How does a small protein hold on to a surface patch that offers a bit of everything? The site here mixes acidic and basic side chains, an oily methionine and leucine, and loops whose exposed backbone can share hydrogen bonds. A binder has to match each charge with its opposite, cover the oily parts, and still fit closely. The target is the VapC9 PIN-like domain-containing protein from a Nitrososphaeria archaeon, and the binder is a nanobody, a single antibody domain that binds mainly through three loops, CDR1 to CDR3. Every structure and outcome below is computed, not measured: a model predicts the complex, and its view of the interface decides which design it favors.

Target sequence: MEALLDTSFLMLIAEVGRDIISIIEDRLNDRLEPVVIKSVIDELVEISRRGGKRALIAKTALKVASSMKRIDSGIDVSTDEQLVRLSREMGVIVITSDFEMSRRLRESGCRYIYVNKRGEVYLNL
Starting nanobody: QVQLQESGGGLVQPGGSLRLSCAASGSISSFYLIGWYRQPPGKQREWVATINSRGTTYYADSVKGRFAISRDNAKNTVYLQMNDLKPEDTAVYYCNALSRGSRSWGQGTQVTVSS

Structure prediction before any mutation:
Amino acid sequence: MEALLDTSFLMLIAEVGRDIISIIEDRLNDRLEPVVIKSVIDELVEISRRGGKRALIAKTALKVASSMKRIDSGIDVSTDEQLVRLSREMGVIVITSDFEMSRRLRESGCRYIYVNKRGEVYLNL
Amino acid sequence: QVQLQESGGGLVQPGGSLRLSCAASGSISSFYLIGWYRQPPGKQREWVATINSRGTTYYADSVKGRFAISRDNAKNTVYLQMNDLKPEDTAVYYCNALSRGSRSWGQGTQVTVSS
Repeated sequence: MEALLDTSFLMLIAEVGRDIISIIEDRLNDRLEPVVIKSVIDELVEISRRGGKRALIAKTALKVASSMKRIDSGIDVSTDEQLVRLSREMGVIVITSDFEMSRRLRESGCRYIYVNKRGEVYLNL
Repeated sequence: QVQLQESGGGLVQPGGSLRLSCAASGSISSFYLIGWYRQPPGKQREWVATINSRGTTYYADSVKGRFAISRDNAKNTVYLQMNDLKPEDTAVYYCNALSRGSRSWGQGTQVTVSS
């Protein structure tokens, strides 16, 4: 199944490793096909330029994302809004580790997966 | 750049039906997504329905069960069958296609639902 990954989740899996994707695949009993939008890549690039530990994590997140399918939403709105609109248009889930984003997805009627900082997976499909 | 042309709009009474057509200048099988947006008077453009290259369809909650999107690859045309129309469905309807990270829009067709 295709899944849109946001910046927070890419940062999380870059920091703690790729076993979170496998945990999600086991919970779904399905393979994930990650999709990353250009706006998320641009955010990671910006973070990677600021220095410090977060910048190093963002550089790793960019490497992880380089193997993933990439699309441009074609709409000039915030990254979070692009993800909401694409999720509805494409009928695909969003995976986030940002709790506020998970609430926005719920309120927008999107299917999503929330992963907290400890790597715990919460499904809202 | 792909050109999209909508047709089939008009004036209809509540409870009535219309079928919109979107003719594409290129093969619709090459689009990642193709579908319909609408802009109600005084509001922002909103998503209505999408059909992907495999024929899977998705709908906004406000139109689910009343509207049906379909495609005819031989004619490079996508259709929106609109049933049980309500005054809230009054809008300019736009065809939209996403291909390789670029969106193409049609010029729009007016749908007016009024008694």

Numbering runs sequentially along each chain. In the starting model, the binder's Arg103 (CDR3) pairs with the target's helical Glu89 and hydrogen-bonds to the backbone of Ser73 in a loop. Thr50 (CDR2) hydrogen-bonds to the backbone of Glu89, and framework Tyr37 bonds to Glu89 too. Tyr32 and Leu33 (CDR1) and Tyr58 (CDR2) all lie against the target's Met90. This nanobody is the first template; a mutant replaces it only if the model prefers the mutant.

Could phenylalanine 31 to isoleucine with leucine 33 to isoleucine, both in CDR1, cost the binder some of its grip on the target? No, the predicted grip tightens, and this mutant becomes the template. Residue 31 has no steady target contact before or after. Leu33 touches Glu89 and Met90, while Ile33 keeps only Glu89, so the contacts don't explain the gain.

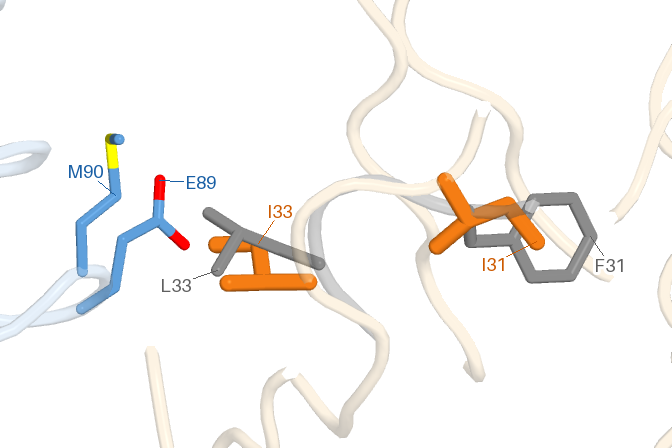
Leucine 33 to isoleucine and phenylalanine 31 to isoleucine, near the target's Glu89 and Met90, with the old side chains gray, the new ones orange and the target's residues blue. Throughout, dashed lines are the polar contacts of just the one model drawn; the text counts only contacts that most of the models share.

Quick sanity check on threonine 50 to lysine plus tyrosine 58 to glutamine, both in CDR2: gain, loss, or wash? A large predicted loss, so the template stays. Thr50 bonds to the backbone of Glu89 and Tyr58 covers Met90 and Gly91. The model finds no reliable placement for the mutant; perhaps glutamine, polar and not aromatic, covers Met90 poorly.

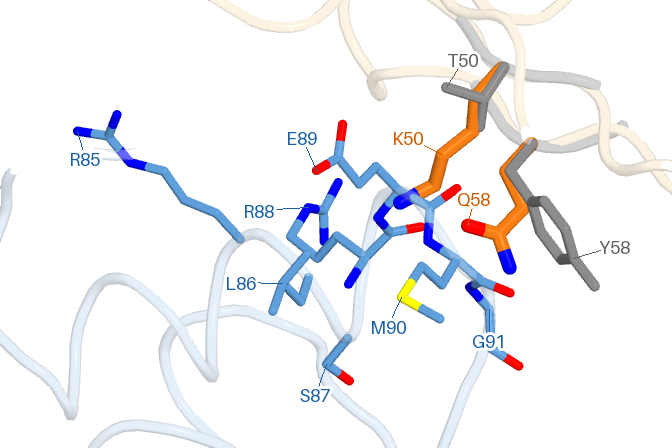
Tyrosine 58 to glutamine and threonine 50 to lysine, laid onto the earlier design's pose, near the target's Glu89, Met90 and Gly91.

Would the mutant with isoleucine 34 to methionine (CDR1), asparagine 52 to threonine (CDR2) and serine 99 to threonine (CDR3) be preferred over the template for engaging the target? No, the template is predicted to bind far better and is kept. Only Ser99 comes near the target, with a marginal touch on Asp72. The mutant's placement is too uncertain to read, and the old contacts don't explain so large a drop.

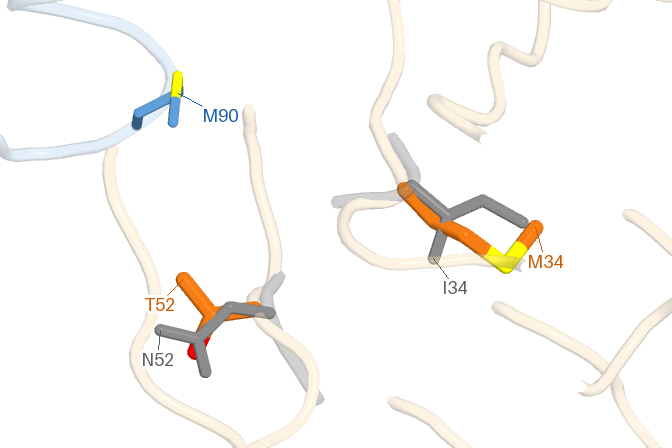
Asparagine 52 to threonine and isoleucine 34 to methionine, laid onto the earlier design's pose, with the target's Met90.

Could tyrosine 32 to asparagine (CDR1) with leucine 98 to isoleucine (CDR3) cost the binder some of its grip? Yes, the model expects a much looser grip, and the template stands. In it, Tyr32 rests on the target's Lys69 and Ile71, and Leu98 makes only light contact around Asp72, Ser73, Leu86 and Met90. Asparagine is smaller and has no ring, so it probably covers less of that surface, though the mutant has no dependable pose to confirm this.

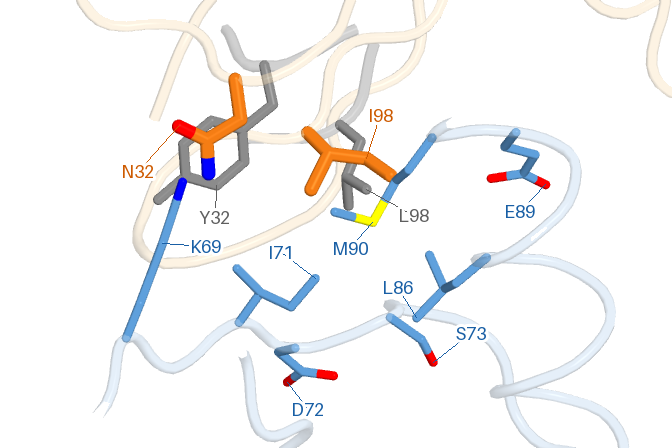
Tyrosine 32 to asparagine and leucine 98 to isoleucine, near the target's Lys69, Ile71, Ser73 and Met90.

Quick sanity check on tyrosine 32 to arginine (CDR1) with asparagine 52 to aspartate and serine 53 to arginine (CDR2): gain, loss, or wash? A predicted gain, and the mutant becomes the template. Arg32 gives up Tyr32's packing on Lys69 and Ile71 but forms a salt bridge with the target's Glu2. Thr50 also settles against Glu89. Positive meeting negative likely helps, but the three mutations arrive together, and residues 52 and 53 show no steady contact.

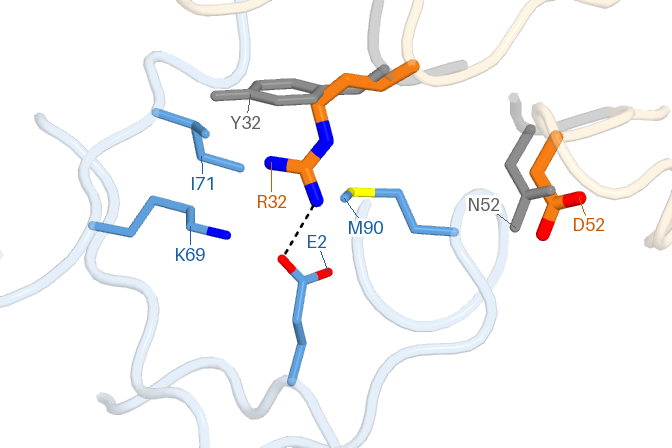
Tyrosine 32 to arginine and asparagine 52 to aspartate, near the target's Glu2, Lys69, Ile71 and Met90.

Would the mutant with isoleucine 34 to leucine (CDR1) and arginine 100 to lysine (CDR3) be preferred over the template? Yes, it is predicted to bind better, and it takes over as the template. Neither residue has a steady target contact, before or after. Elsewhere, Arg32 now also lies against Met90, while the binder's Asp61 loses a salt bridge with the target's Arg88. That mixed picture doesn't settle why the mutant wins.

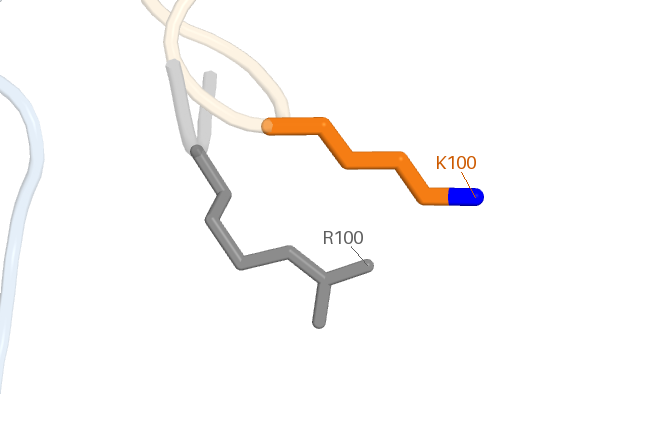
Arginine 100 to lysine, with the old binder laid onto the new pose and no target residue close enough to be drawn.

Could arginine 32 to leucine (CDR1), tyrosine 58 to lysine (CDR2) and arginine 103 to glycine (CDR3) together cost the binder some of its grip? Yes, a great deal of it, by the model's estimate, so the template remains. Arg32 pairs with Glu2, Tyr58 bonds to the backbone of Met90 and covers Met90 and Gly91, and Arg103 pairs with Glu89. Leucine and glycine carry no charge, so both salt bridges must go, a likely reason for the drop. The mutant itself has no trustworthy pose.

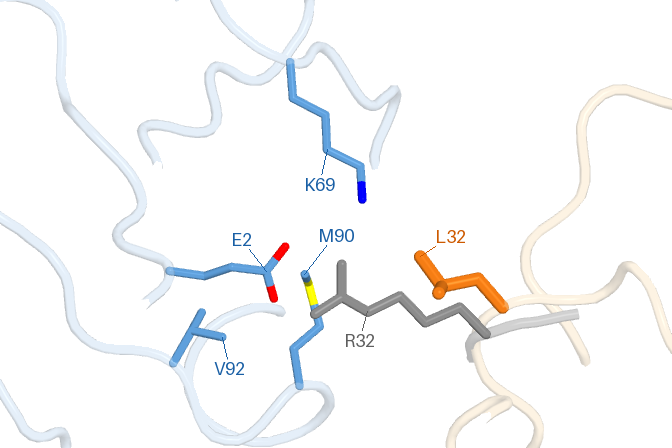
Arginine 32 to leucine, laid onto the earlier design's pose, near the target's Glu2, Lys69, Met90 and Val92.

Quick sanity check on arginine 53 to serine (CDR2) plus leucine 98 to valine (CDR3): gain, loss, or wash? A large loss, the model predicts, and the template holds. Arg53 sits near the target's Lys69, a like charge, so removing it might have looked helpful. Leu98 packs against Ser73, and valine is shorter, which may weaken that contact. With no clear pose for the mutant, the two effects can't be separated.

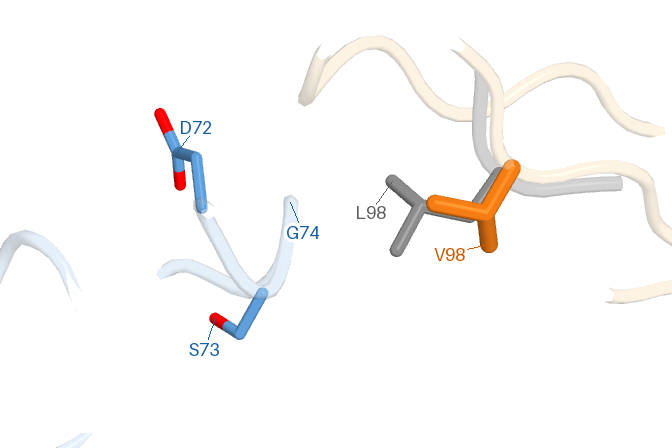
Leucine 98 to valine, laid onto the earlier design's pose, near the target's Asp72, Ser73 and Gly74.

Would the mutant with tyrosine 58 to glutamine (CDR2) and leucine 98 to methionine (CDR3) be preferred over the template? No, the template is predicted to be far the better binder. This time the contacts can be read. Gln58 keeps Gly91 but loses both the bond to Met90's backbone and the packing on Met90. Met98 leaves Ser73 for Leu86 and Met90, and Asp61 gains a salt bridge with Arg88. Those gains apparently don't make up for the loss of tyrosine's ring and bond.

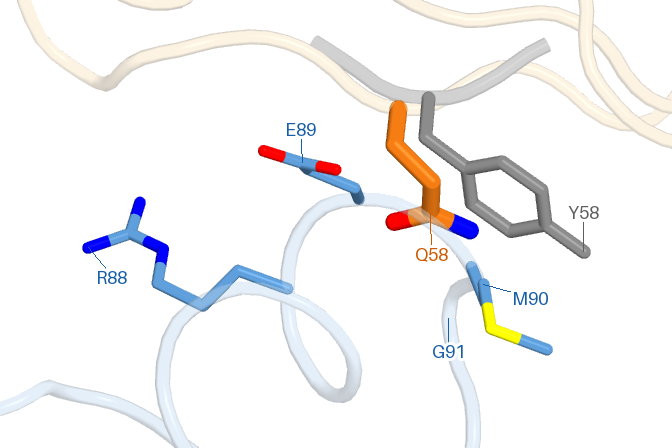
Tyrosine 58 to glutamine, near the target's Arg88, Glu89, Met90 and Gly91.

Could glycine 101 to tyrosine with arginine 103 to threonine, both in CDR3, cost the binder some of its grip? Yes, the predicted grip loosens greatly, and the template is unchanged. Gly101 only grazes Asp72 and Gly74, but Arg103 holds Glu89 by charge and Ser73 by a hydrogen bond to its backbone. Threonine has no charge to offer Glu89, which probably matters, though the bulky Tyr101 may contribute. The mutant's pose is unresolved.

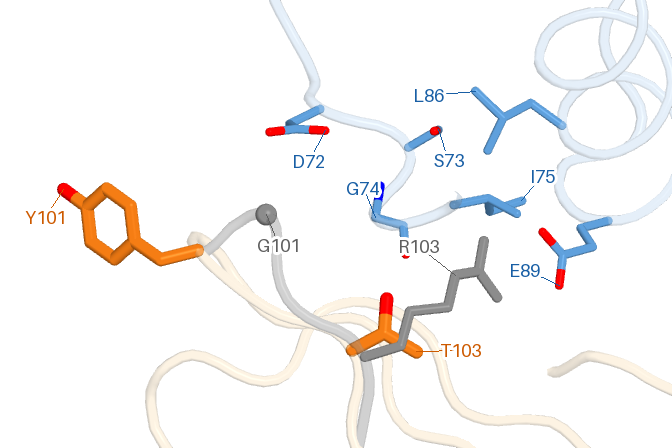
Arginine 103 to threonine and glycine 101 to tyrosine, laid onto the earlier design's pose, near the target's Ser73, Gly74 and Glu89.

Quick sanity check on tyrosine 58 to arginine (CDR2) plus glycine 101 to tryptophan (CDR3): gain, loss, or wash? Loss, and a large one in the model's ranking; the template stays. Arg58 still packs on Met90 and Gly91 but no longer bonds to Met90's backbone. Arg32 and Ile33 both come away from Met90, and Leu98 leaves Ser73, despite a new Asp61 salt bridge with Arg88. The loss may reflect this wider loosening, which neither mutation can be blamed for alone.

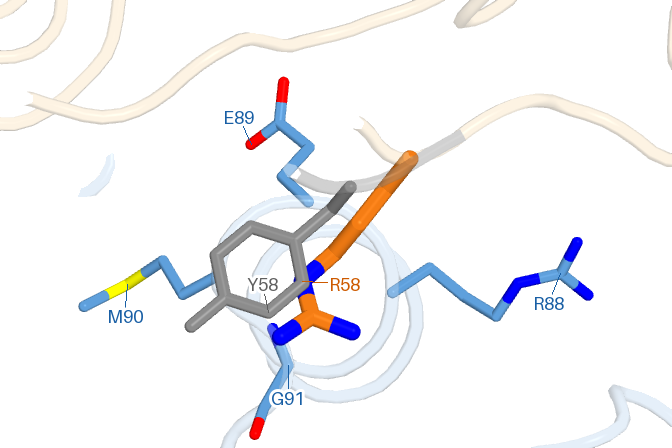
Tyrosine 58 to arginine, near the target's Arg88, Glu89, Met90 and Gly91.

Would the mutant with tyrosine 58 to phenylalanine (CDR2), leucine 98 to tryptophan and glycine 101 to alanine (both CDR3) be preferred over the template? No, the template is predicted to bind far better. Phe58 keeps the ring but lacks the hydroxyl, and the bond to Met90's backbone disappears along with the packing on Met90. Trp98 moves from Ser73 to Leu86, and Arg103 loses its contacts with Ser73 and Gly74. The missing hydroxyl is a plausible part of the cause, not a proven one.

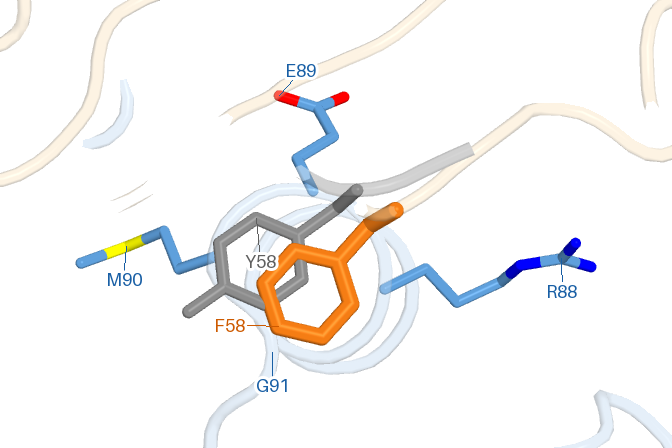
Tyrosine 58 to phenylalanine, near the target's Arg88, Glu89, Met90 and Gly91.

Could isoleucine 33 to tyrosine (CDR1) with glycine 101 to arginine (CDR3) cost the binder some of its grip? Yes, heavily, according to the prediction, and the template is kept. Ile33 packs on Met90, and Gly101 lies lightly by Asp72 and Gly74. Tyrosine is much larger than isoleucine and may not fit the same space, but the model gives no firm pose to check.

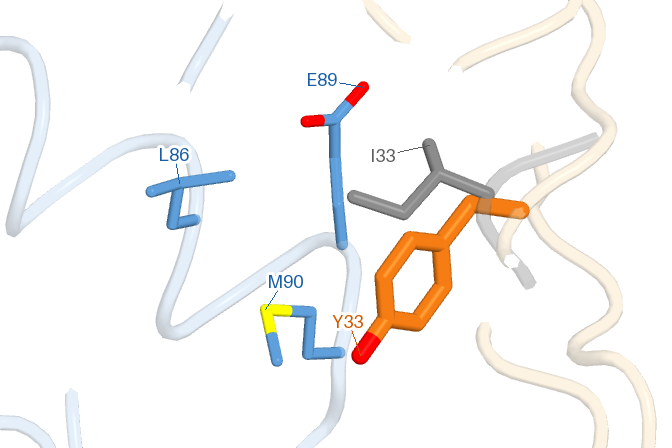
Isoleucine 33 to tyrosine, laid onto the earlier design's pose, near the target's Leu86, Glu89 and Met90.

Quick sanity check on isoleucine 33 to tyrosine (CDR1) again, now with lysine 100 to arginine and glycine 101 to serine (CDR3): gain, loss, or wash? Another large predicted loss, leaving the template in place. Lys100 has no steady target contact, and arginine keeps its positive charge. The size of Tyr33 is again a reasonable suspect, but Ser101 also changes a position next to the target.

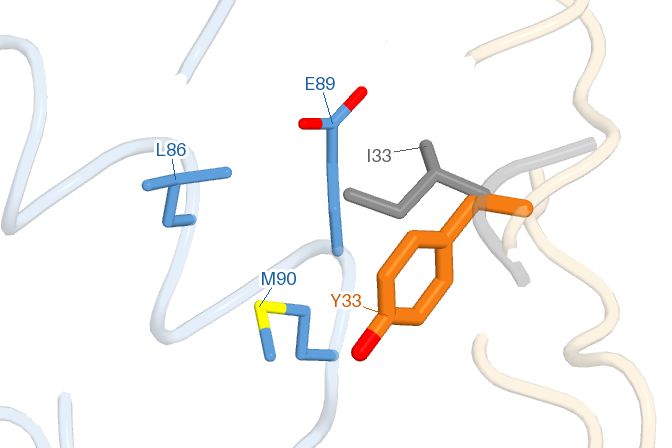
Isoleucine 33 to tyrosine, laid onto the earlier design's pose, near the target's Leu86, Glu89 and Met90.

Would the mutant with isoleucine 33 to valine (CDR1) and arginine 103 to glutamine (CDR3) be preferred over the template? No, the template is predicted to bind far better. Glutamine is polar and can still hydrogen-bond, but it has no charge to pair with Glu89, the likeliest weakness here. Valine is also slightly smaller against Met90, and the mutant's pose is too unsure to weigh one against the other.

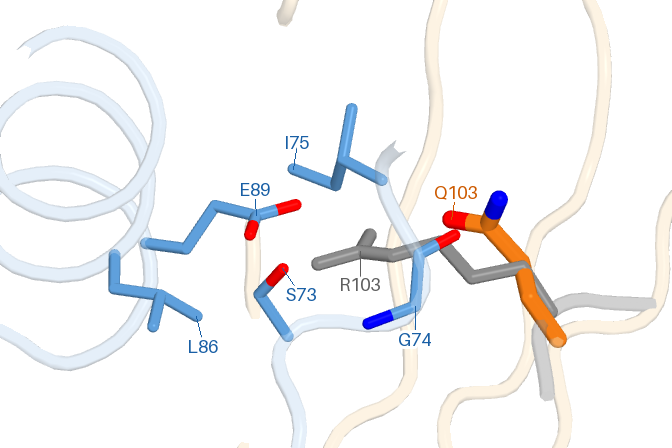
Arginine 103 to glutamine, laid onto the earlier design's pose, near the target's Ser73, Gly74, Ile75 and Glu89.

Could isoleucine 33 to leucine (CDR1) with threonine 50 to isoleucine (CDR2) cost the binder some of its grip? Yes, the model foresees a far weaker hold, and the template survives. Thr50 both bonds to Glu89's backbone and packs on Glu89. Isoleucine's side chain is purely hydrocarbon and cannot make that bond, which probably hurts. Leu33 is the starting residue returning, so its share is unclear.

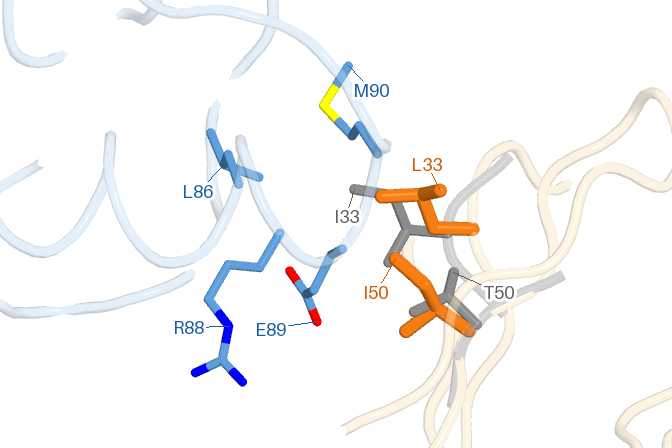
Isoleucine 33 to leucine and threonine 50 to isoleucine, laid onto the earlier design's pose, near the target's Arg88, Glu89 and Met90.

Quick sanity check on isoleucine 33 to valine (CDR1) with threonine 50 to isoleucine and arginine 53 to asparagine (CDR2): gain, loss, or wash? The model calls it a large loss, and the template doesn't change. Isoleucine at 50 again gives up the hydrogen bond to Glu89's backbone, a probable contributor. Asparagine 53 takes a positive charge away from Lys69, yet any relief doesn't rescue the mutant.

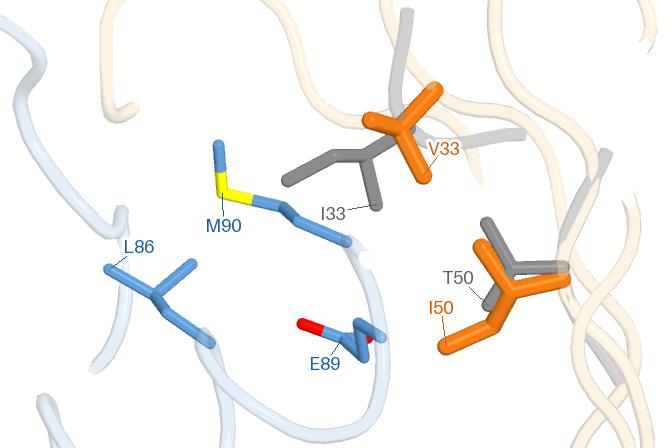
Isoleucine 33 to valine and threonine 50 to isoleucine, laid onto the earlier design's pose, near the target's Leu86, Glu89 and Met90.

Would the mutant with isoleucine 33 to valine (CDR1) and leucine 98 to phenylalanine (CDR3) be preferred over the template? No, the template is again predicted to be much the stronger binder. Ile33 packs on Met90 and Leu98 on Ser73. One replacement is smaller and the other is bulkier and aromatic, so both may disturb a close fit, but no settled pose shows how.

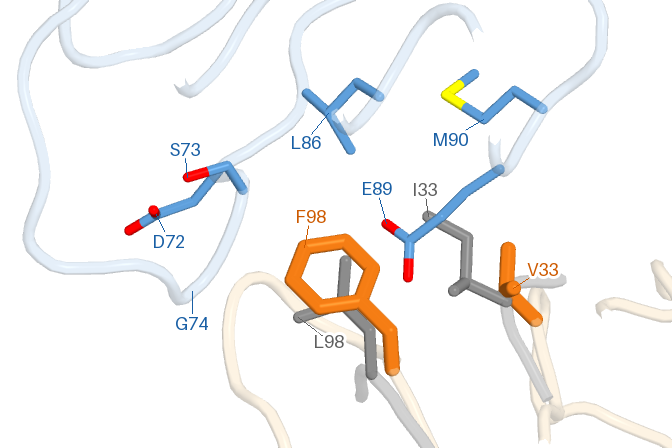
Isoleucine 33 to valine and leucine 98 to phenylalanine, laid onto the earlier design's pose, near the target's Ser73, Leu86 and Met90.

Could arginine 32 to glycine (CDR1) with glycine 101 to aspartate (CDR3) cost the binder some of its grip? Yes, the predicted grip falls off sharply, and the template stays. Glycine has no side chain to reach Glu2 or cover Met90, so the salt bridge is necessarily lost, which likely weighs heavily. Asp101 brings a negative charge near Asp72, which may add to the trouble.

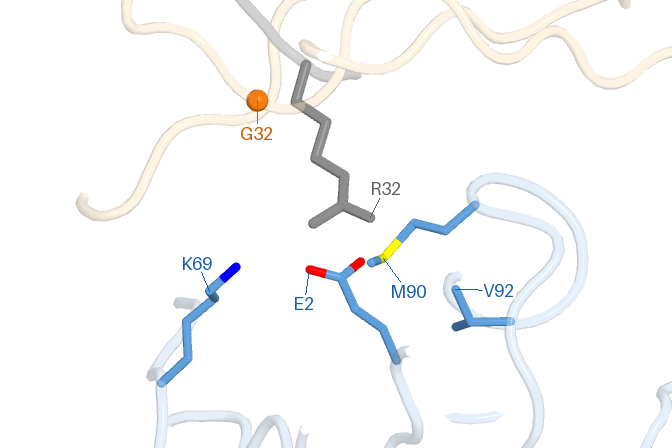
Arginine 32 to glycine, near the target's Glu2, Lys69, Met90 and Val92.

The best design overall is therefore the template set by the mutant with leucine 34 and lysine 100. It also carries isoleucines 31 and 33, arginines 32 and 53, and aspartate 52. The model ranks it far better than the starting nanobody, with moderate confidence in its interface.

Final nanobody: QVQLQESGGGLVQPGGSLRLSCAASGSISSIRILGWYRQPPGKQREWVATIDRRGTTYYADSVKGRFAISRDNAKNTVYLQMNDLKPEDTAVYYCNALSKGSRSWGQGTQVTVSS

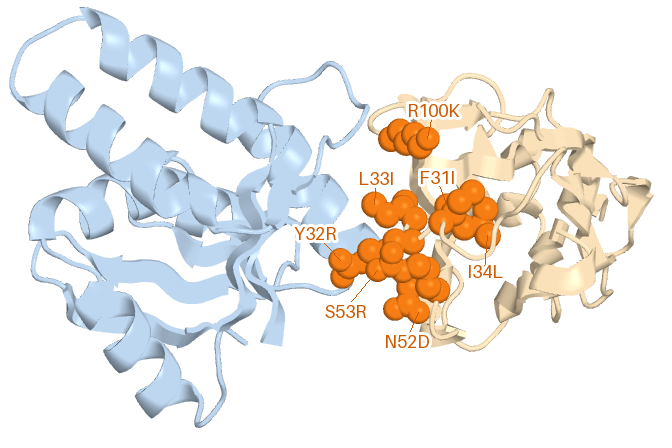
The whole final complex, with the target pale blue, the binder pale orange, and the side chains that differ from the start shown as orange spheres.

So what does this target want from a binder? The predictions favor opposite charges at two points: a positive side chain at 32 to meet Glu2, and arginine at 103 to meet Glu89 while bonding to Ser73's backbone. Uncharged replacements at 103, and at 32 once arginine is there, all come with large predicted losses. At 50, they favor a small side chain that can hydrogen-bond to Glu89's backbone; both lysine and isoleucine accompany losses. At 58, they favor tyrosine, which offers a ring and a hydroxyl together: glutamine, lysine, arginine and phenylalanine all fare badly.

Around Met90, isoleucine suits 33 better than tyrosine, valine or a return to leucine, as far as these combinations show. Leucine at 98 and glycine at 101 are best left alone, since every mutant that changes either does much worse. Nearly all of this comes from mutations made together, so each lesson is a lean, not a proof. Nor do contacts tell the whole story: the changes at 31, 34, 52 and 100 belong to improved designs without steadily touching the target, and Arg53 sits near like-charged Lys69 in the best one. The things to avoid, on these predictions, are removing a charge that has a partner, swapping a hydrogen-bonding side chain for an oily one, and adding bulk where the fit is already close.